# A nanobody against a DUF6922 protein

The surface this nanobody covers is largely helical and rich in tryptophans, with basic side chains around them. It belongs to a DUF6922 domain-containing protein from Candidatus Roizmanbacteria. Every complex here is a model, and every outcome is predicted rather than measured.

Target: MPNSLPLGFQKYFWDTDLKIINPKKNAVYVVERLLEWGDAKTIHWLENAYGRTYLKKIIIKTRRLSPKSANFYAHFYLINPKRILCLQKGFPQKQRTIWNRWVN

Starting nanobody: QVKLEESGGGSVQAGGSLRLSCAASGHISSNYLMGWFRQVPGKEREGVARIRRSDGSTWYADSVRDRFTISQDNAKNTVYLQMNSLKLEDTAIYYCTLLNLERPNWYYFPPVWGQGTQVTVSS

Co-folded model of the target and the binder:
Amino acid sequence: MPNSLPLGFQKYFWDTDLKIINPKKNAVYVVERLLEWGDAKTIHWLENAYGRTYLKKIIIKTRRLSPKSANFYAHFYLINPKRILCLQKGFPQKQRTIWNRWVN
Amino acid sequence: QVKLEESGGGSVQAGGSLRLSCAASGHISSNYLMGWFRQVPGKEREGVARIRRSDGSTWYADSVRDRFTISQDNAKNTVYLQMNSLKLEDTAIYYCTLLNLERPNWYYFPPVWGQGTQVTVSS
Repeated sequence: MPNSLPLGFQKYFWDTDLKIINPKKNAVYVVERLLEWGDAKTIHWLENAYGRTYLKKIIIKTRRLSPKSANFYAHFYLINPKRILCLQKGFPQKQRTIWNRWVN
Repeated sequence: QVKLEESGGGSVQAGGSLRLSCAASGHISSNYLMGWFRQVPGKEREGVARIRRSDGSTWYADSVRDRFTISQDNAKNTVYLQMNSLKLEDTAIYYCTLLNLERPNWYYFPPVWGQGTQVTVSS
């Protein structure tokens, strides 16, 4: 388990100084942010740092993935979409991201 | 590359008013949203209000609608948030935010956040 995030990841954490983020203590926050906004290199880093089992657990339970991202990971990790909270019928739009209503 | 300079904020009794200002500088497109999010420690940030530079269209969270007014001075790339009839639940750190609409790839053009301004409403 790394003690800190790679410095190149600061762009994904526009609301927090990277230096105060602890990958172990703040694991859910880090994983949710990087799954939504990261690229392929970021996903590879997540798998090495946390393992696929943990990432799948977060994908299933998270309330913060967009439908586009959640569908991608359902396919990528072979997760039944019906198990993913963010893809369930009637899931509230305003709980998906802090940006949802502000941008639209 | 884009900087946000925030001002305003402070302490006020319930029912009072405050006005926040945020000026953007640097390489700024003419197509952006500016406005505010707020955060109570231990809770997720939530959108408060924003205005679109190009047409002045606004959005407000339901909790602040009819009490807060966002406006802009495009010559100065500055937005203002007039906060009236303040309530205890409005106590939070308010973050000025700019989002470039011409470059949807947030990897290269992420949202810009101010440093945050404390607003405290007391009874």

Numbering is sequential along each chain, without an antibody numbering scheme. At the start, target Trp102 is surrounded by binder Leu33, Phe37, Arg50, Trp59 and Thr97, while the binder's CDR3 loop reaches target Lys11, Trp14, Trp37 and Trp99. Each swap is made in the binder, on the working design, meaning the best so far.

## 1. G35I and Y107D

This pair scores below the starting design. Gly35 in CDR1 grazes target Trp102, and Tyr107 in CDR3 rests against target Lys11. The variant has no reliable placement, so either the added bulk or the lost ring could be responsible.

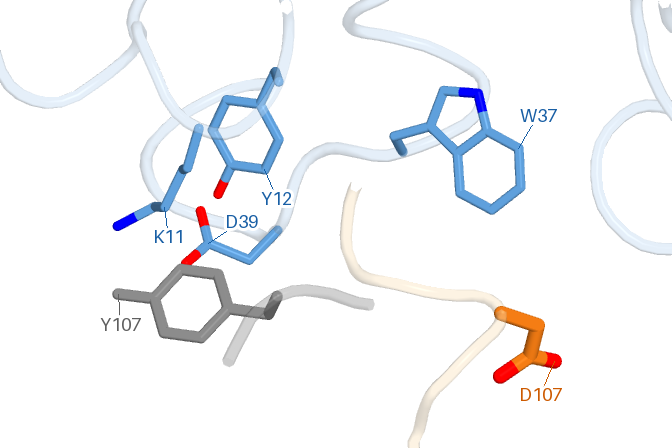
Y107D on the earlier pose, with the old side chain gray, the new one orange, and target Lys11, Tyr12, Trp37 and Asp39 blue. These views use one predicted model apiece and draw its polar contacts as dashes; the text goes by what most predictions agree on, which may be fewer bonds.

## 2. L33V

With L33V alone, the design scores lower. Leu33 in CDR1 packs against target Trp102 and Val103. Valine is also hydrophobic but shorter, and lost reach may explain why the modeled pose becomes uncertain.

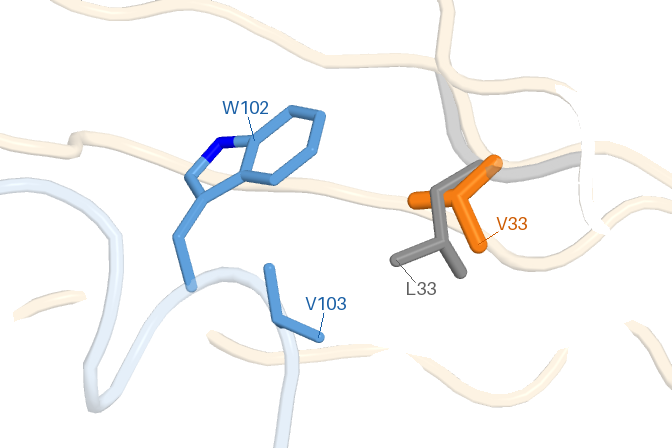
L33V on the earlier pose, beside target Trp102 and Val103.

## 3. R50Y

R50Y also falls below the working design. Arg50 in CDR2 lies against target Trp102 and hydrogen-bonds to the backbone of target Trp102 and Asn104. A rigid tyrosine probably cannot reproduce both bonds, and no convincing pose emerges.

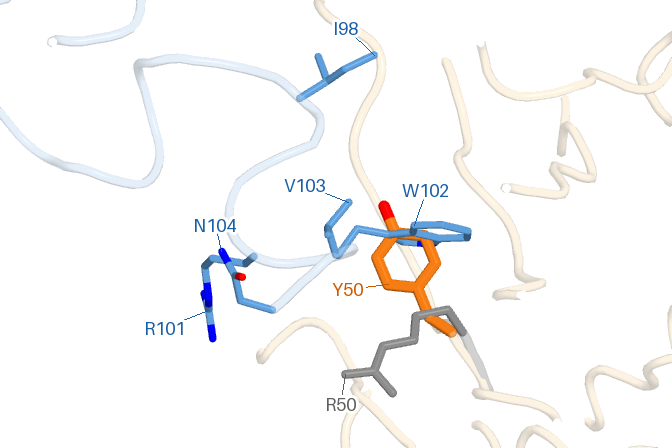
R50Y on the earlier pose, near target Arg101, Trp102 and Asn104.

## 4. L33W and W106M

Together these score below the working design. One enlarges the binder's contact with target Trp102 and Val103; the other removes a CDR3 ring that meets target Trp14, Trp37 and Trp99. With the complex poorly defined, their effects cannot be separated.

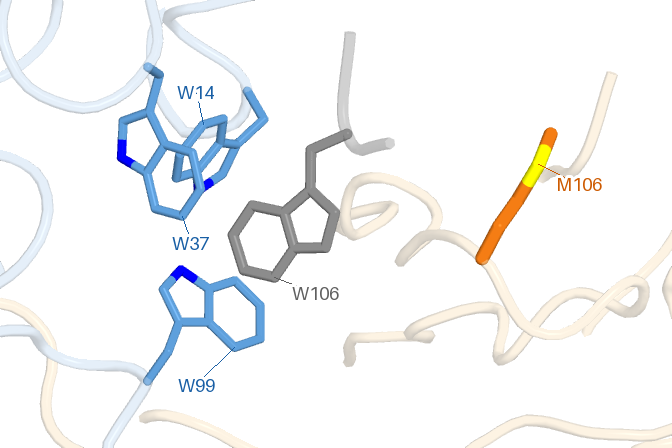
W106M on the earlier pose, among target Trp14, Trp37 and Trp99.

## 5. W106N

W106N scores above the start and becomes the working design. Binder residue 106 leaves the three target tryptophans and, as asparagine, touches target Phe72. Binder Leu99 gains target Trp37, Arg103 gains target Lys68, and Tyr107 gains target Asp39.

The binder's Glu44 and Asp62 lose their salt bridges to target Arg64 and Arg101, while binder Arg65 is no longer close to the like-charged Arg101. The small polar side chain seems to let CDR3 settle differently, to the benefit of its neighbors.

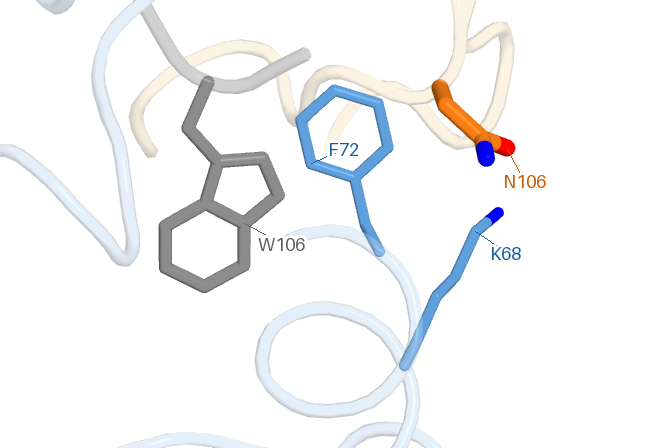
W106N near target Lys68 and Phe72, with the old binder laid onto the new pose.

## 6. G35A and R103Y

The two swaps land far below the working design. Binder Arg103 packs against target Lys68 despite their like charges, so tyrosine could remove some repulsion, while alanine at 35 adds a methyl beside target Trp102. The model finds no dependable pose, leaving the cause open.

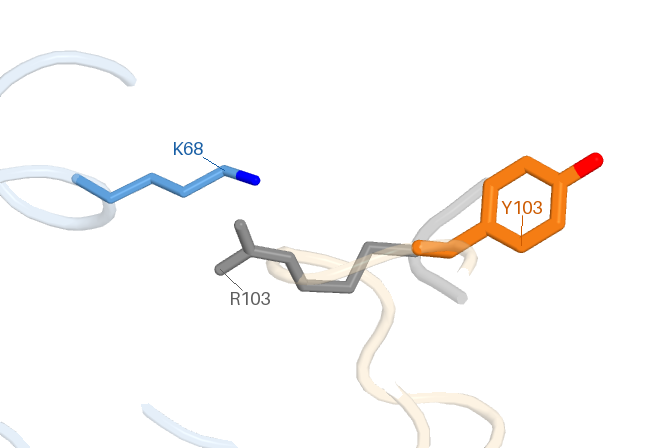
R103Y on the earlier pose, beside target Lys68.

## 7. T97S

The score with T97S is below that of the working design. Thr97, at the base of CDR3, contacts target Trp99 and Trp102. Serine keeps the hydroxyl but drops the methyl, and the pose becomes doubtful, suggesting that the methyl helps fill the space by these rings.

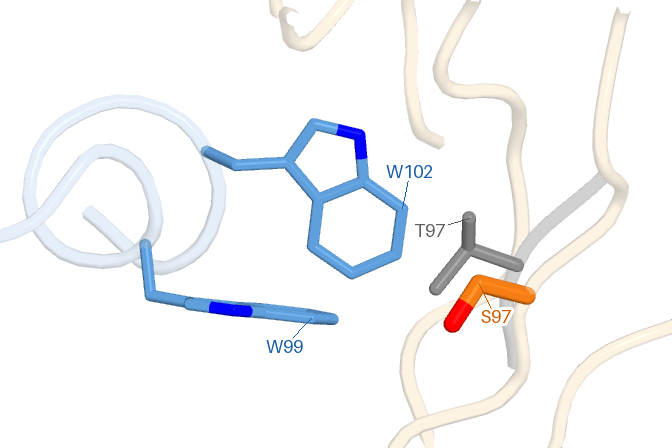
T97S beside target Trp99 and Trp102.

## 8. R50Y and Y107N

This design scores far lower. Binder Tyr107 by now spans target Gly38, Asp39, Ala40, Ile43 and Phe72, more surface than asparagine is likely to cover. No trustworthy complex results, but Arg50's hydrogen-bonding group goes too, and R50Y has already hurt by itself.

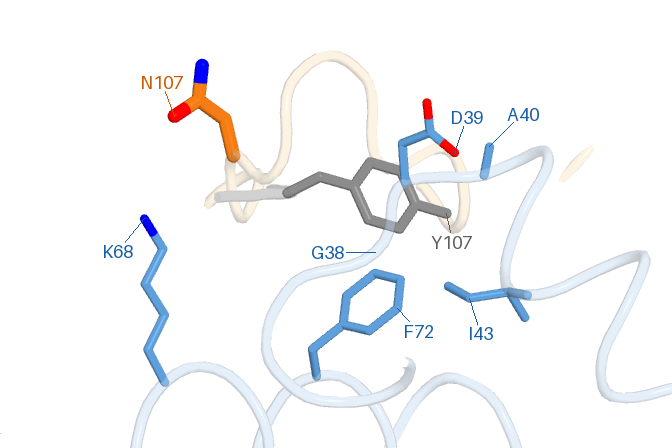
Y107N near target Gly38, Asp39, Ala40, Ile43 and Phe72.

## 9. N106W and Y108I

Restoring Trp106 alongside Y108I puts the design below the working one. The pose shifts, and binder residue 106 trades target Phe72 for Trp99 and Val103. Binder Tyr108 had packed against target Glu36, Trp37 and Lys68 and hydrogen-bonded to Ser66; isoleucine meets target Tyr29 instead. Binder Leu99 also moves from target Trp37 to Val103. The new contacts apparently do not repay those lost.

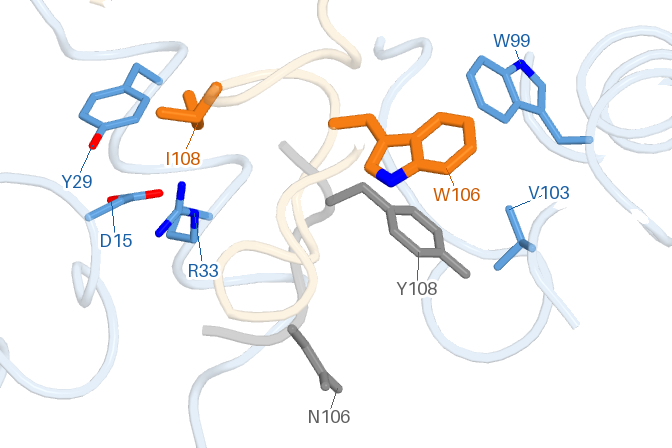
Y108I and N106W near target Tyr29, Trp99 and Val103, with the old binder laid onto the new pose.

## 10. G35H

On its own, G35H scores far below the working design. A ring replaces the binder glycine that just brushes target Trp102, and the complex loses definition. The likely reading is that glycine leaves room the target's tryptophan needs.

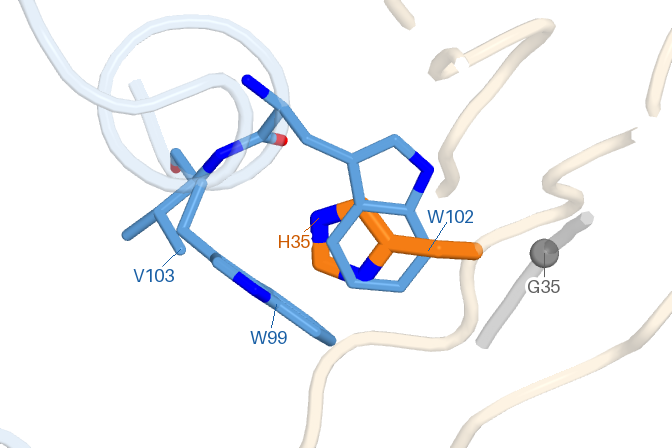
G35H on the earlier pose, near target Trp99, Trp102 and Val103.

## 11. R50W and N106Y

These two aromatic swaps come in far below the working design. The binder gives up the arginine that bonds to the target backbone at Trp102 and Asn104, and gains bulk by target Phe72. Either could account for the lack of a credible pose.

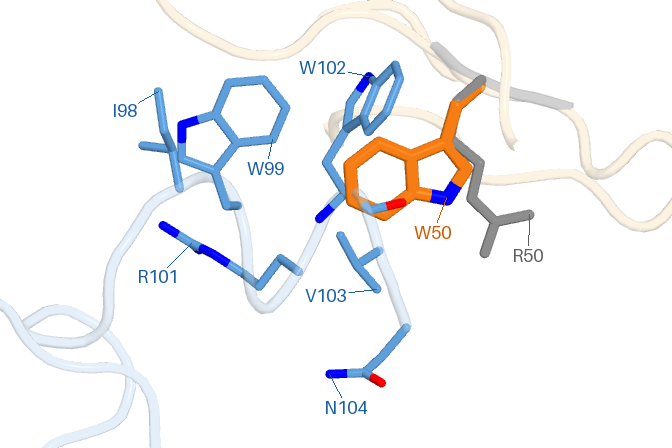
R50W on the earlier pose, near target Arg101, Trp102 and Asn104.

## 12. G35S and L99F

Here the design scores far lower, and its placement is unresolved. Binder Leu99 fits against target Trp37 and Trp99, where phenylalanine may be too broad. Serine also intrudes on the space at binder position 35, so neither swap can be singled out.

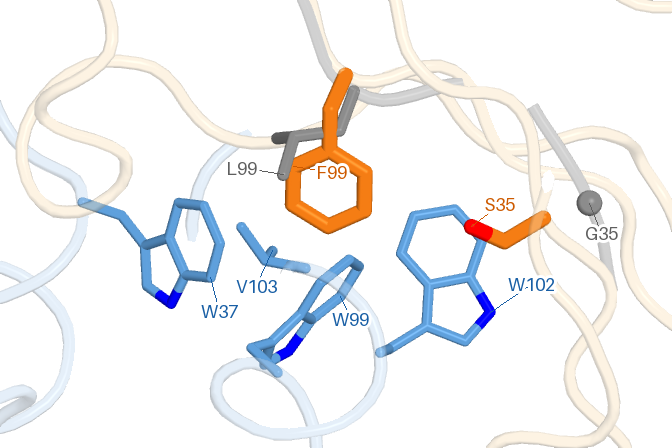
L99F and G35S on the earlier pose, among target Trp37, Trp99 and Trp102.

## 13. Y107F and Y108F

This pair scores above the working design and replaces it. Binder Phe107 keeps target Asp39, Ala40, Ile43 and Phe72, losing Gly38. Binder Phe108 keeps target Glu36 and Trp37 but gives up Lys68 and the hydrogen bond to Ser66. Framework Trp113 picks up target Ile98. The rings seem to do the useful work, and shedding hydroxyls may make them easier to bury.

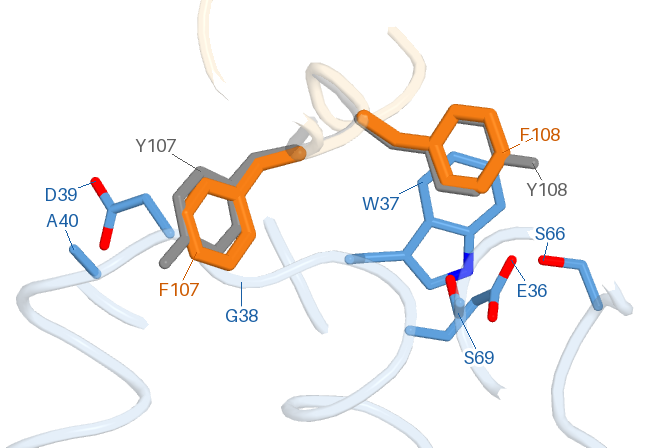
Y107F and Y108F near target Glu36, Trp37, Asp39, Ala40 and Ser66.

## 14. T97V and F107Y

The result of T97V with F107Y is a score below the working design. Binder Val97 still meets target Trp99 and Trp102, and Tyr107 has the same partners as Phe107. Only binder Trp113's contact with target Ile98 disappears, so the contacts explain little of the drop.

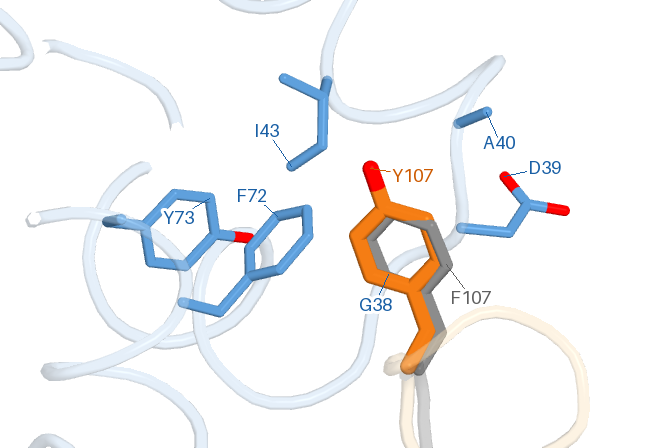
F107Y near target Asp39, Ala40, Ile43 and Phe72.

## 15. G35F and F107H

The design carrying these swaps scores far below the working one. It adopts a different pose, with binder Phe35 against target His75 and Leu78, and His107 holding no consistent contact. Crowding at target Trp102 could displace the binder, though the smaller, more polar ring at 107 may contribute.

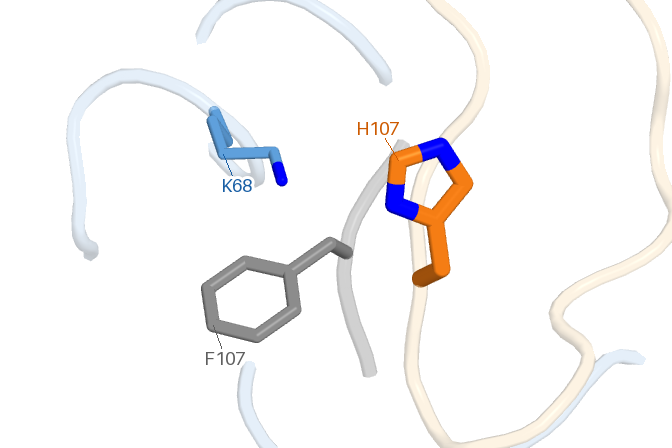
F107H and target Lys68, with the old binder laid onto the new pose.

## 16. N100K and E102K

The two CDR3 lysines score above the working design and are carried forward. Neither original residue has a steady target contact; afterward Lys100 still has none, and Lys102 only skims target Gly38 and Asp39. Replacing a negative charge with a positive one near that aspartate plausibly helps, although the swaps are not tested apart.

Elsewhere, binder Arg52 gains a hydrogen bond to the backbone of target Asn104, and binder Leu99 reaches target Trp102. Binder Asn106 exchanges target Phe72 for a backbone hydrogen bond with Lys68, which binder Arg103 leaves, ending a like-charge encounter.

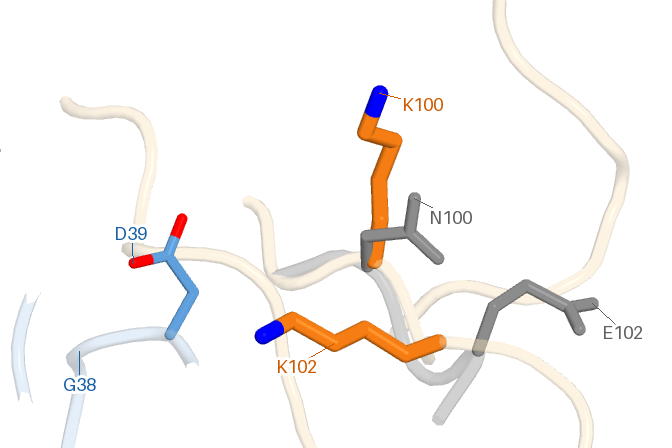
E102K and N100K, with target Gly38 and Asp39.

## 17. N106H and F107I

This combination scores far below the working design. Binder His106 touches target Lys68 without Asn106's hydrogen bond. Binder Phe107 had come to lie against target Lys68, Ser69 and Phe72, whereas isoleucine only grazes target Glu36, Gly38 and Lys68. Both losses probably matter.

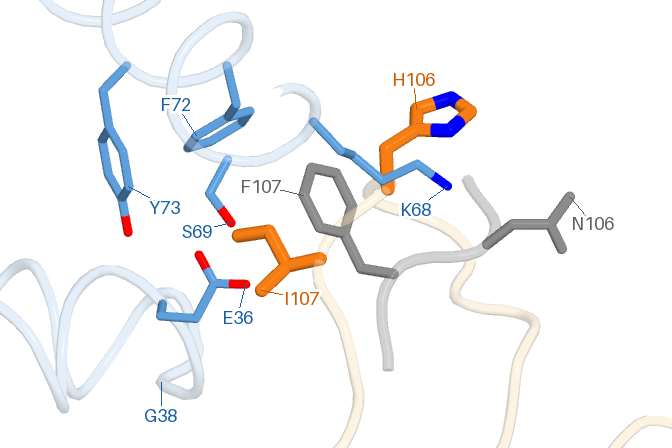
F107I and N106H near target Glu36, Gly38, Lys68, Ser69 and Phe72.

## The resulting nanobody

Design 16 is the best overall, scoring far above the start with a confidently predicted interface. It carries N100K, E102K, W106N, Y107F and Y108F, all in CDR3.

Final nanobody: QVKLEESGGGSVQAGGSLRLSCAASGHISSNYLMGWFRQVPGKEREGVARIRRSDGSTWYADSVRDRFTISQDNAKNTVYLQMNSLKLEDTAIYYCTLLKLKRPNNFFFPPVWGQGTQVTVSS

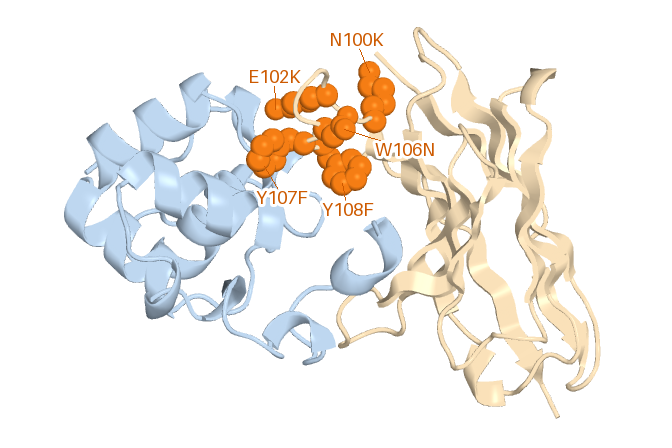
The final complex, with the target pale blue, the binder pale orange, and side chains that differ from the start as orange spheres.

## What this target wants

The predictions favor a close fit around target Trp99 and Trp102. On the binder, that means leucine at 33, threonine at 97, glycine at 35 to leave room, and arginine at 50 to bond to the target backbone. Binder Phe37, Trp59, Leu99, Pro111 and Trp113 complete the packing on the target's tryptophans, though of these only Leu99 is varied.

In CDR3, the models prefer a small polar asparagine at 106 and phenylalanines at 107 and 108, with Phe107 against target Lys68, Ser69 and Phe72, and Phe108 ending up on target Val103. Lysines at 100 and 102 are favored as a pair, the latter near target Asp39.

The predictions argue against adding a side chain at binder position 35, putting an aromatic at 50, or shortening 33 or 97. Designs that return a ring to 106 or lose the six-membered ring at 107 also score lower, though always with a second swap present.